# Fitting a minibinder to L-rhamnose mutarotase

A tryptophan sits in a helix at this site on L-rhamnose mutarotase, grouped with methionine, leucine and tyrosine side chains. Nearby, the helical surface offers small alanines and charged glutamates. What should a binder set against each?

The target: MQRVCFLLKVRRDRIAEYRERHAAVWPEMCEALSATGWHNYSLFLRDDGLLVGYLETEDFAAARSGMEATEVNARWQAEMGPLFESLDGDRPDEAMKPLTEVFHLA

The starting minibinder, 77 residues long: SPEANMNFDDLERTLGYAKEMFEYLRSAGALSREEERRIERLIRELERALRAREDLEEARRIQRELMSAMSPHFVYL

Folding the sequences together gives this model.
Amino acid sequence: MQRVCFLLKVRRDRIAEYRERHAAVWPEMCEALSATGWHNYSLFLRDDGLLVGYLETEDFAAARSGMEATEVNARWQAEMGPLFESLDGDRPDEAMKPLTEVFHLA
Amino acid sequence: SPEANMNFDDLERTLGYAKEMFEYLRSAGALSREEERRIERLIRELERALRAREDLEEARRIQRELMSAMSPHFVYL
Repeated sequence: MQRVCFLLKVRRDRIAEYRERHAAVWPEMCEALSATGWHNYSLFLRDDGLLVGYLETEDFAAARSGMEATEVNARWQAEMGPLFESLDGDRPDEAMKPLTEVFHLA
Repeated sequence: SPEANMNFDDLERTLGYAKEMFEYLRSAGALSREEERRIERLIRELERALRAREDLEEARRIQRELMSAMSPHFVYL
């Protein structure tokens, strides 16, 4: 089991829309995430748009790869991608780059 | 429904979404030149396969390659 934590940035002018859409995430999207191995997935939003994501999974690369094959993901990415911006000066190879875990208490 | 079972109409909708995402990523400056060329090629290949409607499994394979090419930039929720 891997613990994965990452940072994203929601555009300041799109925060209200982001919150509204997440009040009722599409059931098909939730089902796809669960079926592809995303567990205990939580998103925490700071008022300036910083987004902290945490999940547990057996294999994060496989979990992402499983989502790539779904139509619901393609629709989600097209609709939600524009709400995000790069973190400070970042033109990353990957949007959801995991942070280094430095402590864990069971 | 399992995504491995997408029919031609499903693939056409998915291609439409992929094109929207590609335009966003390009306009945001998120893609390398190599990524941009690969994605453009895969879009053209899928368009041809969908016009022909002769080989569903080949169209499914191209769709998977197209999504994989864009996947580094995906944000899940």

Every structure and binding effect described here is a computed prediction, and none has been measured.

The binder meets the target with helices 1 and 3, an N-terminal loop and a C-terminal tail. Each variant is compared with the reference, the best design so far. Swapped residues always belong to the binder, and the partners they touch belong to the target.

## The two ends of the chain

Problem: Binder L77 nestles against target M29, L33, Y41, L43 and that tryptophan, W76, while its backbone hydrogen-bonds to Y18 and H22. P72 shares a backbone hydrogen bond with A95, and loop residue A30 grazes R91. Is predicted binding preserved, improved or reduced following A30K, P72K and L77A?

Solution: Greatly reduced, with no reliable bound structure. Alanine probably leaves the leucine's hydrophobic pocket unfilled, though either lysine could share the blame.

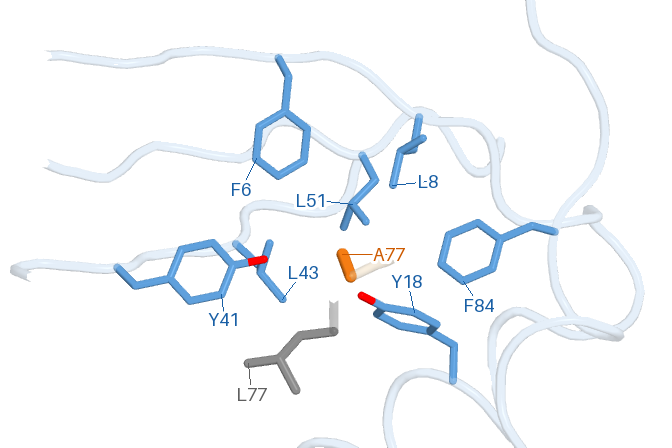
L77A, with the old side chain gray, the new one orange, and target residues including Y18, Y41 and L43 blue. Each close-up shows one of several predicted models, with close polar atoms joined by dashes; only those that persist from model to model count as bonds in the text.

Problem: In the N-terminal loop, E3 rests on target A69 and T70, near the like charge of E28. On helix 1, D10 lies near another acid, E71. Do E3I and D10E give better predicted affinity than the reference has?

Solution: No, about equal affinity, so the starting design stays. I3 packs against A69 and bonds to its backbone, while E10 still faces E71. Binder R64 gains hydrogen bonds to target S65 and a salt bridge to E68, yet these additions bring no clear benefit.

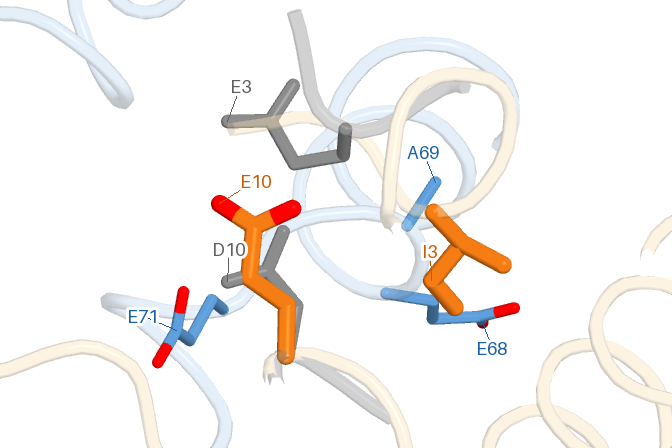
E3I and D10E near target E68, A69 and E71, with the old binder laid onto the new pose.

## Helix 1 and the approach to the tail

Problem: Further along helix 1, E20 brushes target A78, and Y24 covers G81 and P82. Say we introduce E20Q and Y24D, with E3A at the contact with A69 and T70. Gain, loss or no real change in predicted binding?

Solution: Gain, and all three swaps enter the reference. A3 only skims T70, Q20 and D24 have no lasting partners, and binder L77 trades target L43 for V25. Removing the acid near E28 might help, but E3I does that too without a gain, so the contacts leave this result unexplained.

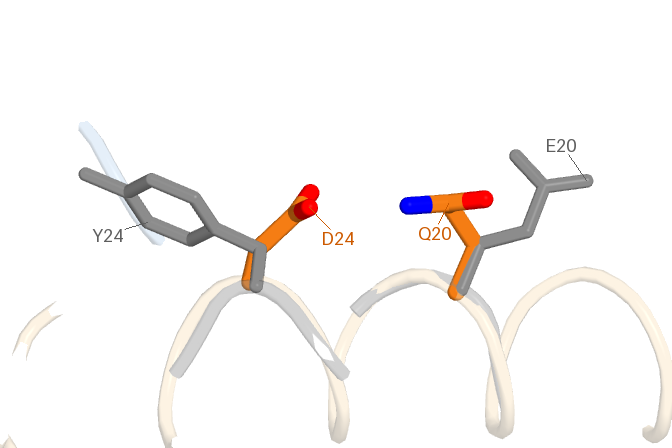
Y24D and E20Q, with the old binder laid onto the new pose and no target residue near enough to draw.

Problem: T14, on helix 1, leans on target A74. S71, at the end of helix 3, has no regular partner in this reference. If T14S and S71G go in, is the modelled complex more or less stable?

Solution: Much less stable, and the binder cannot be placed with confidence. Serine lacks threonine's methyl group and glycine tends to loosen helices, so lost packing and added flexibility are both plausible causes.

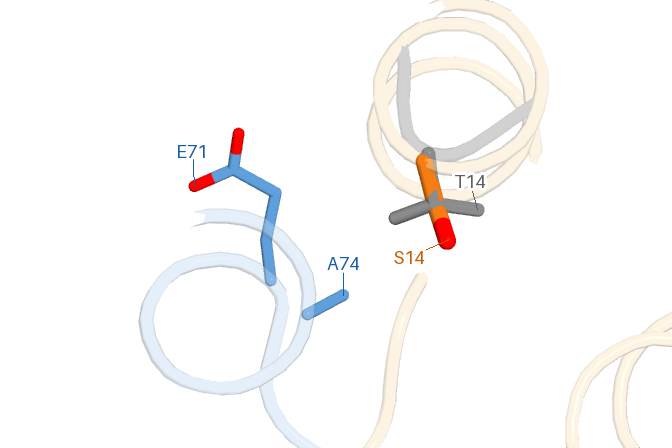
T14S beside target E71 and A74, with the variant laid onto the earlier pose.

Problem: In the tail, Y76 lies among target W38, M67, N73 and M96, its backbone bonded to Y41. The binder's own M67, on helix 3, just reaches A74. What happens to predicted binding following M67H and Y76F?

Solution: It drops sharply, and no dependable pose emerges. The tyrosine hydroxyl may matter, or histidine may suit helix 3 poorly. This pair cannot separate the two.

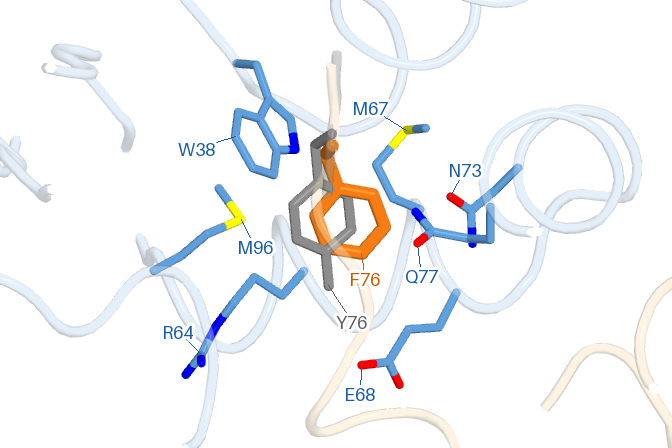
Y76F among target W38, M67, N73 and M96.

Problem: Y17 spreads from helix 1 across target A74, R75 and A78, while Q63 on helix 3 grazes E68. Do Y17D and Q63K improve the expected affinity?

Solution: No, it is far poorer. The binder shifts: D17 keeps A74 and R75 but loses A78, K63 bonds to the backbone of A69, and binder M6 leaves T70. A short acid is probably a poor substitute for a broad ring here, although the lysine may contribute.

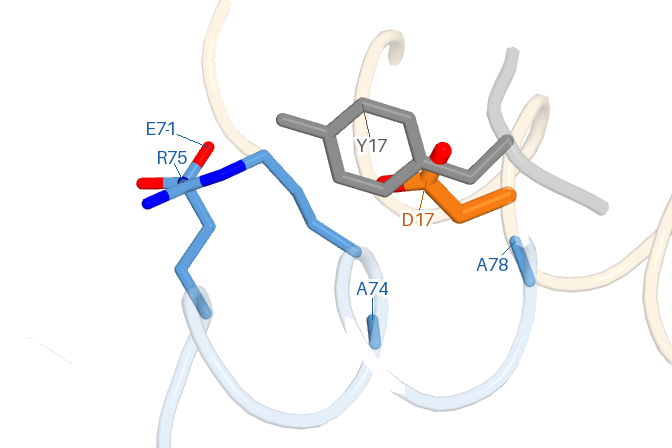
Y17D against target E71, A74, R75 and A78.

Problem: The tail's F74 sits against target E68 and Q77, and S71 still lacks a steady contact. Say we engineer in S71P and F74L. Is a gain, a loss or no real change predicted?

Solution: A large loss, leaving the binding geometry uncertain. Proline may distort the helix end that launches the tail, and leucine may not replace the ring's flat face.

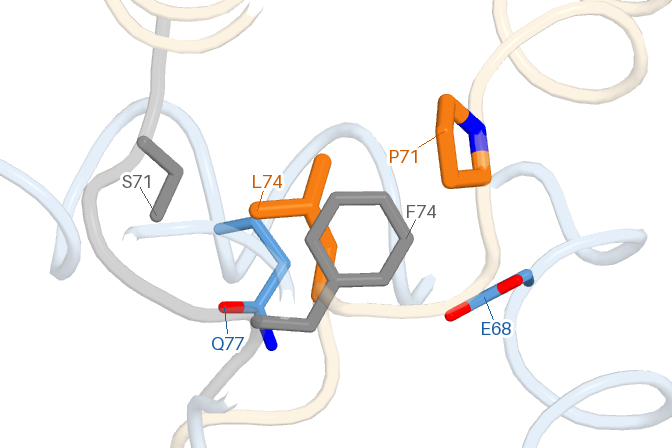
F74L and S71P with target E68 and Q77.

Problem: On helix 1, D10 now lightly touches target E71, and M21 only just meets Q77 and A78. With D10E and M21Y, would the computed complex be more or less stable?

Solution: More stable, and this variant becomes the reference. Y21 lies across Q77, A78, G81 and P82, and binder D24 now meets P82. E10 sits near the like charge of E71. The ring's wider coverage is the likelier benefit, though neither swap is tested alone.

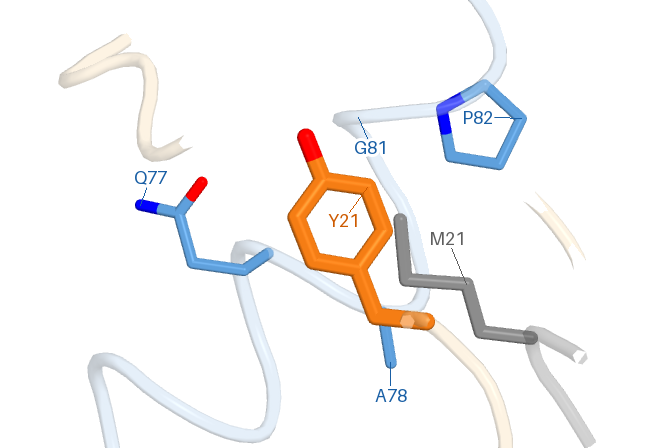
M21Y over target Q77, A78, G81 and P82.

## The tail and its pockets

Problem: Binder L77 is surrounded by target V25, M29, L33, Y41, L43 and W76. V75 touches L8 and F84, with a backbone hydrogen bond to Q77, and Y21 covers its patch from Q77 to P82. Do Y21Q, V75I and L77Y preserve, improve or reduce predicted binding?

Solution: They reduce it severely, and no convincing complex forms. Tyrosine may be too large and polar for the leucine's pocket, but the variant also enlarges position 75 and gives up the ring at 21.

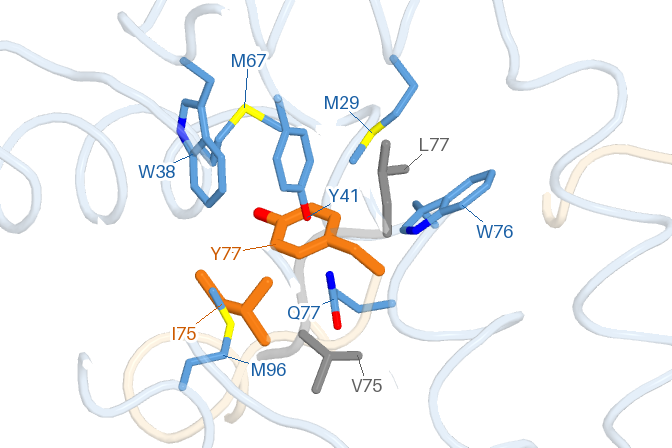
L77Y and V75I near target M29, Y41, W76 and Q77.

Problem: Start from those same contacts for Y21 and L77, and recall F74 against target E68 and Q77. Do Y21E, F74Y and L77F give better modelled affinity?

Solution: No, much poorer, with no trustworthy pose. Phenylalanine keeps position 77 hydrophobic, so any trouble there would be one of size or shape. The new charge at 21 and the hydroxyl at 74 are also suspects.

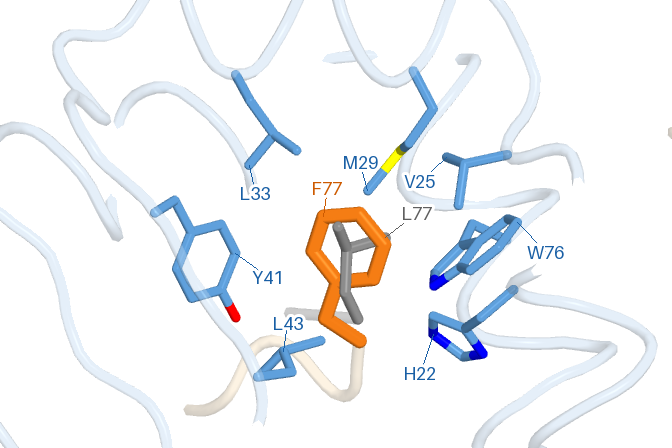
L77F among target V25, M29, L33, Y41, L43 and W76.

Problem: T14 now skims target E71 and A74, P72 bonds to the backbone of A95, and Y76 packs against W38, M67, N73 and M96. Say we make T14Y, P72Y and Y76N. Gain, loss or no real change in computed binding?

Solution: A heavy loss, without a reliable structure to inspect. Asparagine probably cannot fill the space Y76 occupies, and the two new tyrosines may crowd their surroundings.

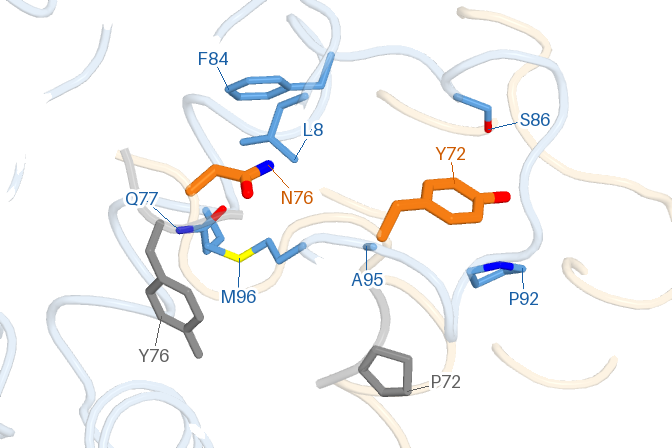
Y76N and P72Y near target L8, Q77, F84, A95 and M96.

Problem: D24 rests on target P82, and V75 contacts L8 and F84 while its backbone bonds to Q77. If D24Y and V75H go in, is the predicted complex more or less stable?

Solution: More stable, and both swaps are carried forward. The restored Y24 packs against P82 and hydrogen-bonds to R11. H75 keeps all of valine's partners. On helix 3, binder R64 and M67 settle against target A69 and A74, respectively. The bond to R11 may help, as may a flat histidine ring beside F84, but the credit cannot be divided.

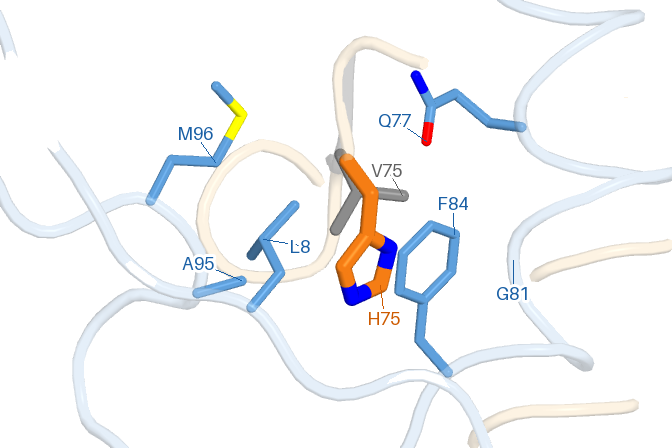
V75H beside target L8, Q77 and F84.

## The aromatic side chains and their neighbours

Problem: On helix 1, R13 forms a salt bridge with target E71, and Y21 now covers Q77, A78 and G81. Is expected binding preserved, improved or reduced following R13N and Y21F?

Solution: Reduced. N13 still touches and hydrogen-bonds to E71, but cannot pair with its charge. F21 loses G81, which binder Y24 picks up, and T14 settles on A74. The missing salt bridge or the missing hydroxyl could account for the decline.

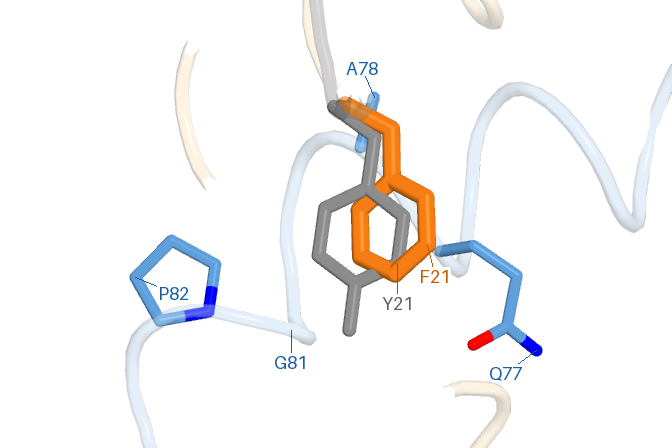
Y21F against target Q77, A78, G81 and P82.

Problem: Q20 now lies against target A78. Y76 packs among W38, M67, N73 and M96, and in this reference also hydrogen-bonds to N73. Do Q20E and Y76W raise the predicted affinity?

Solution: No, it is poorer. E20 keeps A78, and the new tryptophan keeps the packing partners and adds target R64. However, the bond to N73 goes, along with P72's bond to A95, L77's contact with V25 and binder R64's contact with A69. The larger ring may nudge the tail out of place, though the added charge could also count.

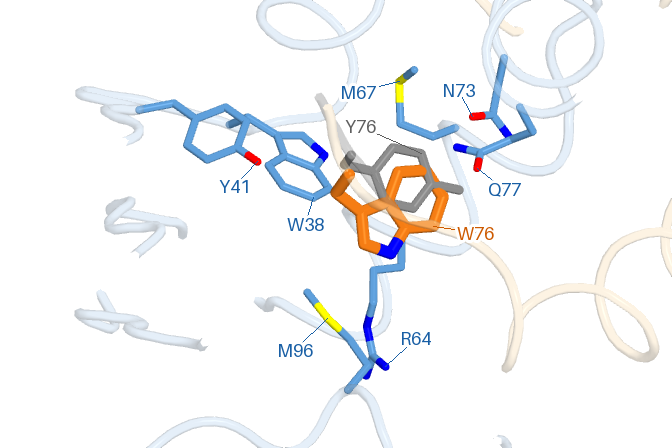
Y76W among target W38, Y41, R64, M67, N73 and M96.

Problem: Binder M67 lies against target E68 and A74, and Y21 against Q77, A78 and G81. Say we introduce Y21L and M67H. Gain, loss or no real change in modelled binding?

Solution: A large loss. L21 holds only Q77. H67 stays on E68 and bonds to its backbone, but leaves A74. Binder R64 also loses A69, and Y76 its bond to N73. Thinner packing from both helices probably outweighs the new hydrogen bond.

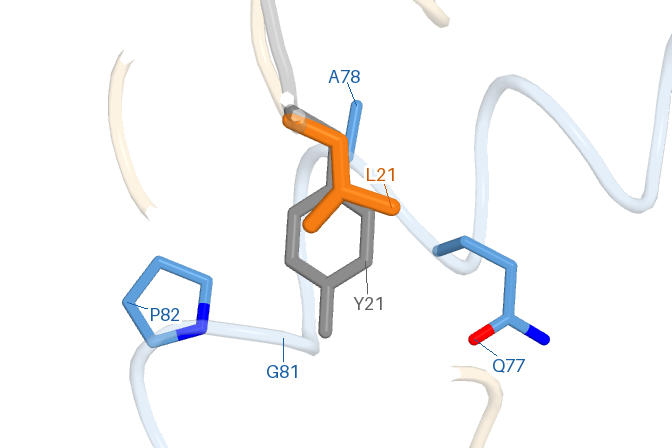
Y21L beside target Q77, A78, G81 and P82.

Problem: Near the N-terminus, P2 brushes target A32 and A35, while in the tail F74 presses on E68 and Q77. Would P2V and F74Q make the computed complex more or less stable?

Solution: Far less stable. V2 finds no lasting partner. Q74 keeps Q77, leaves E68 and hydrogen-bonds to N73, while Y76 switches its own bond from N73 to E68 and meets target R64. Binder S71 stops packing against E68, and target G81 passes from Y21 to Y24. Since P2 contributes little contact, the likelier cause is the loss of a ring that organizes the tail.

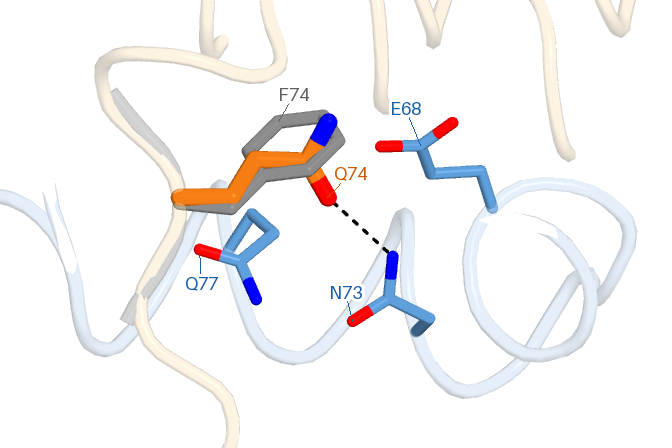
F74Q with target E68, N73 and Q77.

Problem: Y24 engages target R11 and P82, binder R64 leans on A69, and Y76 fills the space beside W38, N73 and M96. How does predicted binding respond to Y24Q, R64A and Y76S?

Solution: It falls steeply, and the binder has no well-defined placement. All three swaps shrink a contacting side chain, so lost packing is a reasonable guess, perhaps most of all at 76.

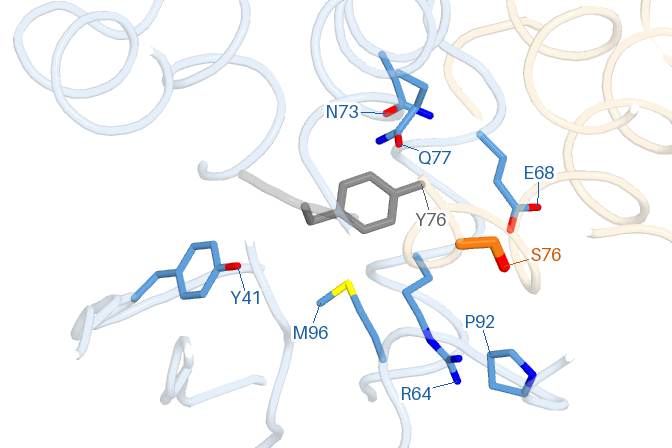
Y76S near target Y41, R64, N73 and M96, with the variant laid onto the earlier pose.

Problem: F74 packs against target E68 and Q77, and L77 occupies the pocket lined by V25, M29, L33, Y41, L43 and W76. Do F74Y and L77V give better expected affinity than the reference has?

Solution: No, far poorer. Y74 keeps both partners. V77 retains L43 and the backbone bonds to Y18 and H22, but otherwise moves to F6, L8, L51 and F84. Binder H73 gains P92 and Y76 gains target R64, while helix 3 loses contacts with E68, A69 and A74. Valine seems a poor fit for the leucine's pocket, although F74Y appears only in much weaker variants and cannot be cleared.

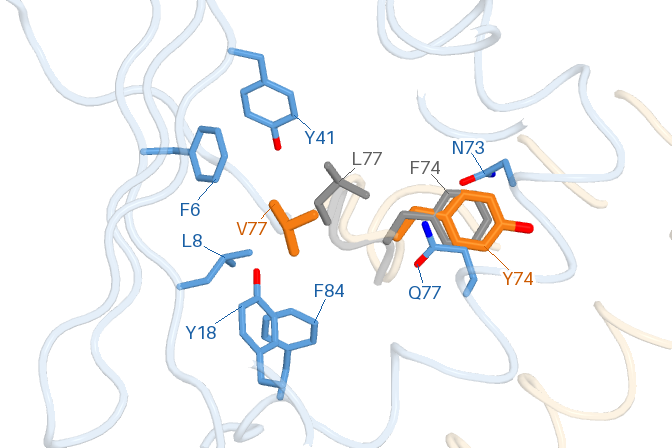
L77V and F74Y near target F6, L8, Y18, Q77 and F84.

## The whole interface

The best design is the reference established by D24Y and V75H, and it is predicted to bind far better than the start. It carries E3A, D10E, E20Q, M21Y and V75H, with position 24 back at tyrosine.

Its sequence: SPAANMNFDELERTLGYAKQYFEYLRSAGALSREEERRIERLIRELERALRAREDLEEARRIQRELMSAMSPHFHYL

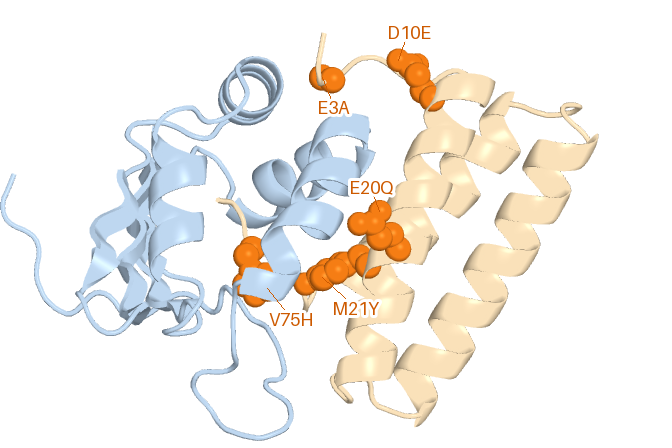
The final complex, with the target pale blue, the binder pale orange, and side chains that differ from the start as orange spheres.

So what does this target want? The predictions favor a closely fitted tail: leucine at 77 in the pocket beside target W76, tyrosine at 76 against W38 and N73, and phenylalanine at 74 across E68 and Q77. Histidine at 75 is accommodated beside L8 and F84. The tail's backbone adds hydrogen bonds to target Y18, H22, Y41, Q77 and A95.

On helix 1, they favor tyrosines at 17, 21 and 24, spread over a target surface rich in small side chains, with arginine at 13 opposite E71. On helix 3, they favor keeping methionine at 67 and serine at 71 against target E68.

They disfavor variants that resize positions 76 or 77, remove the rings at 17, 21 or 74, put histidine at 67, or place glycine or proline at 71. Because every variant combines swaps, these preferences are inferences, best supported where several variants agree.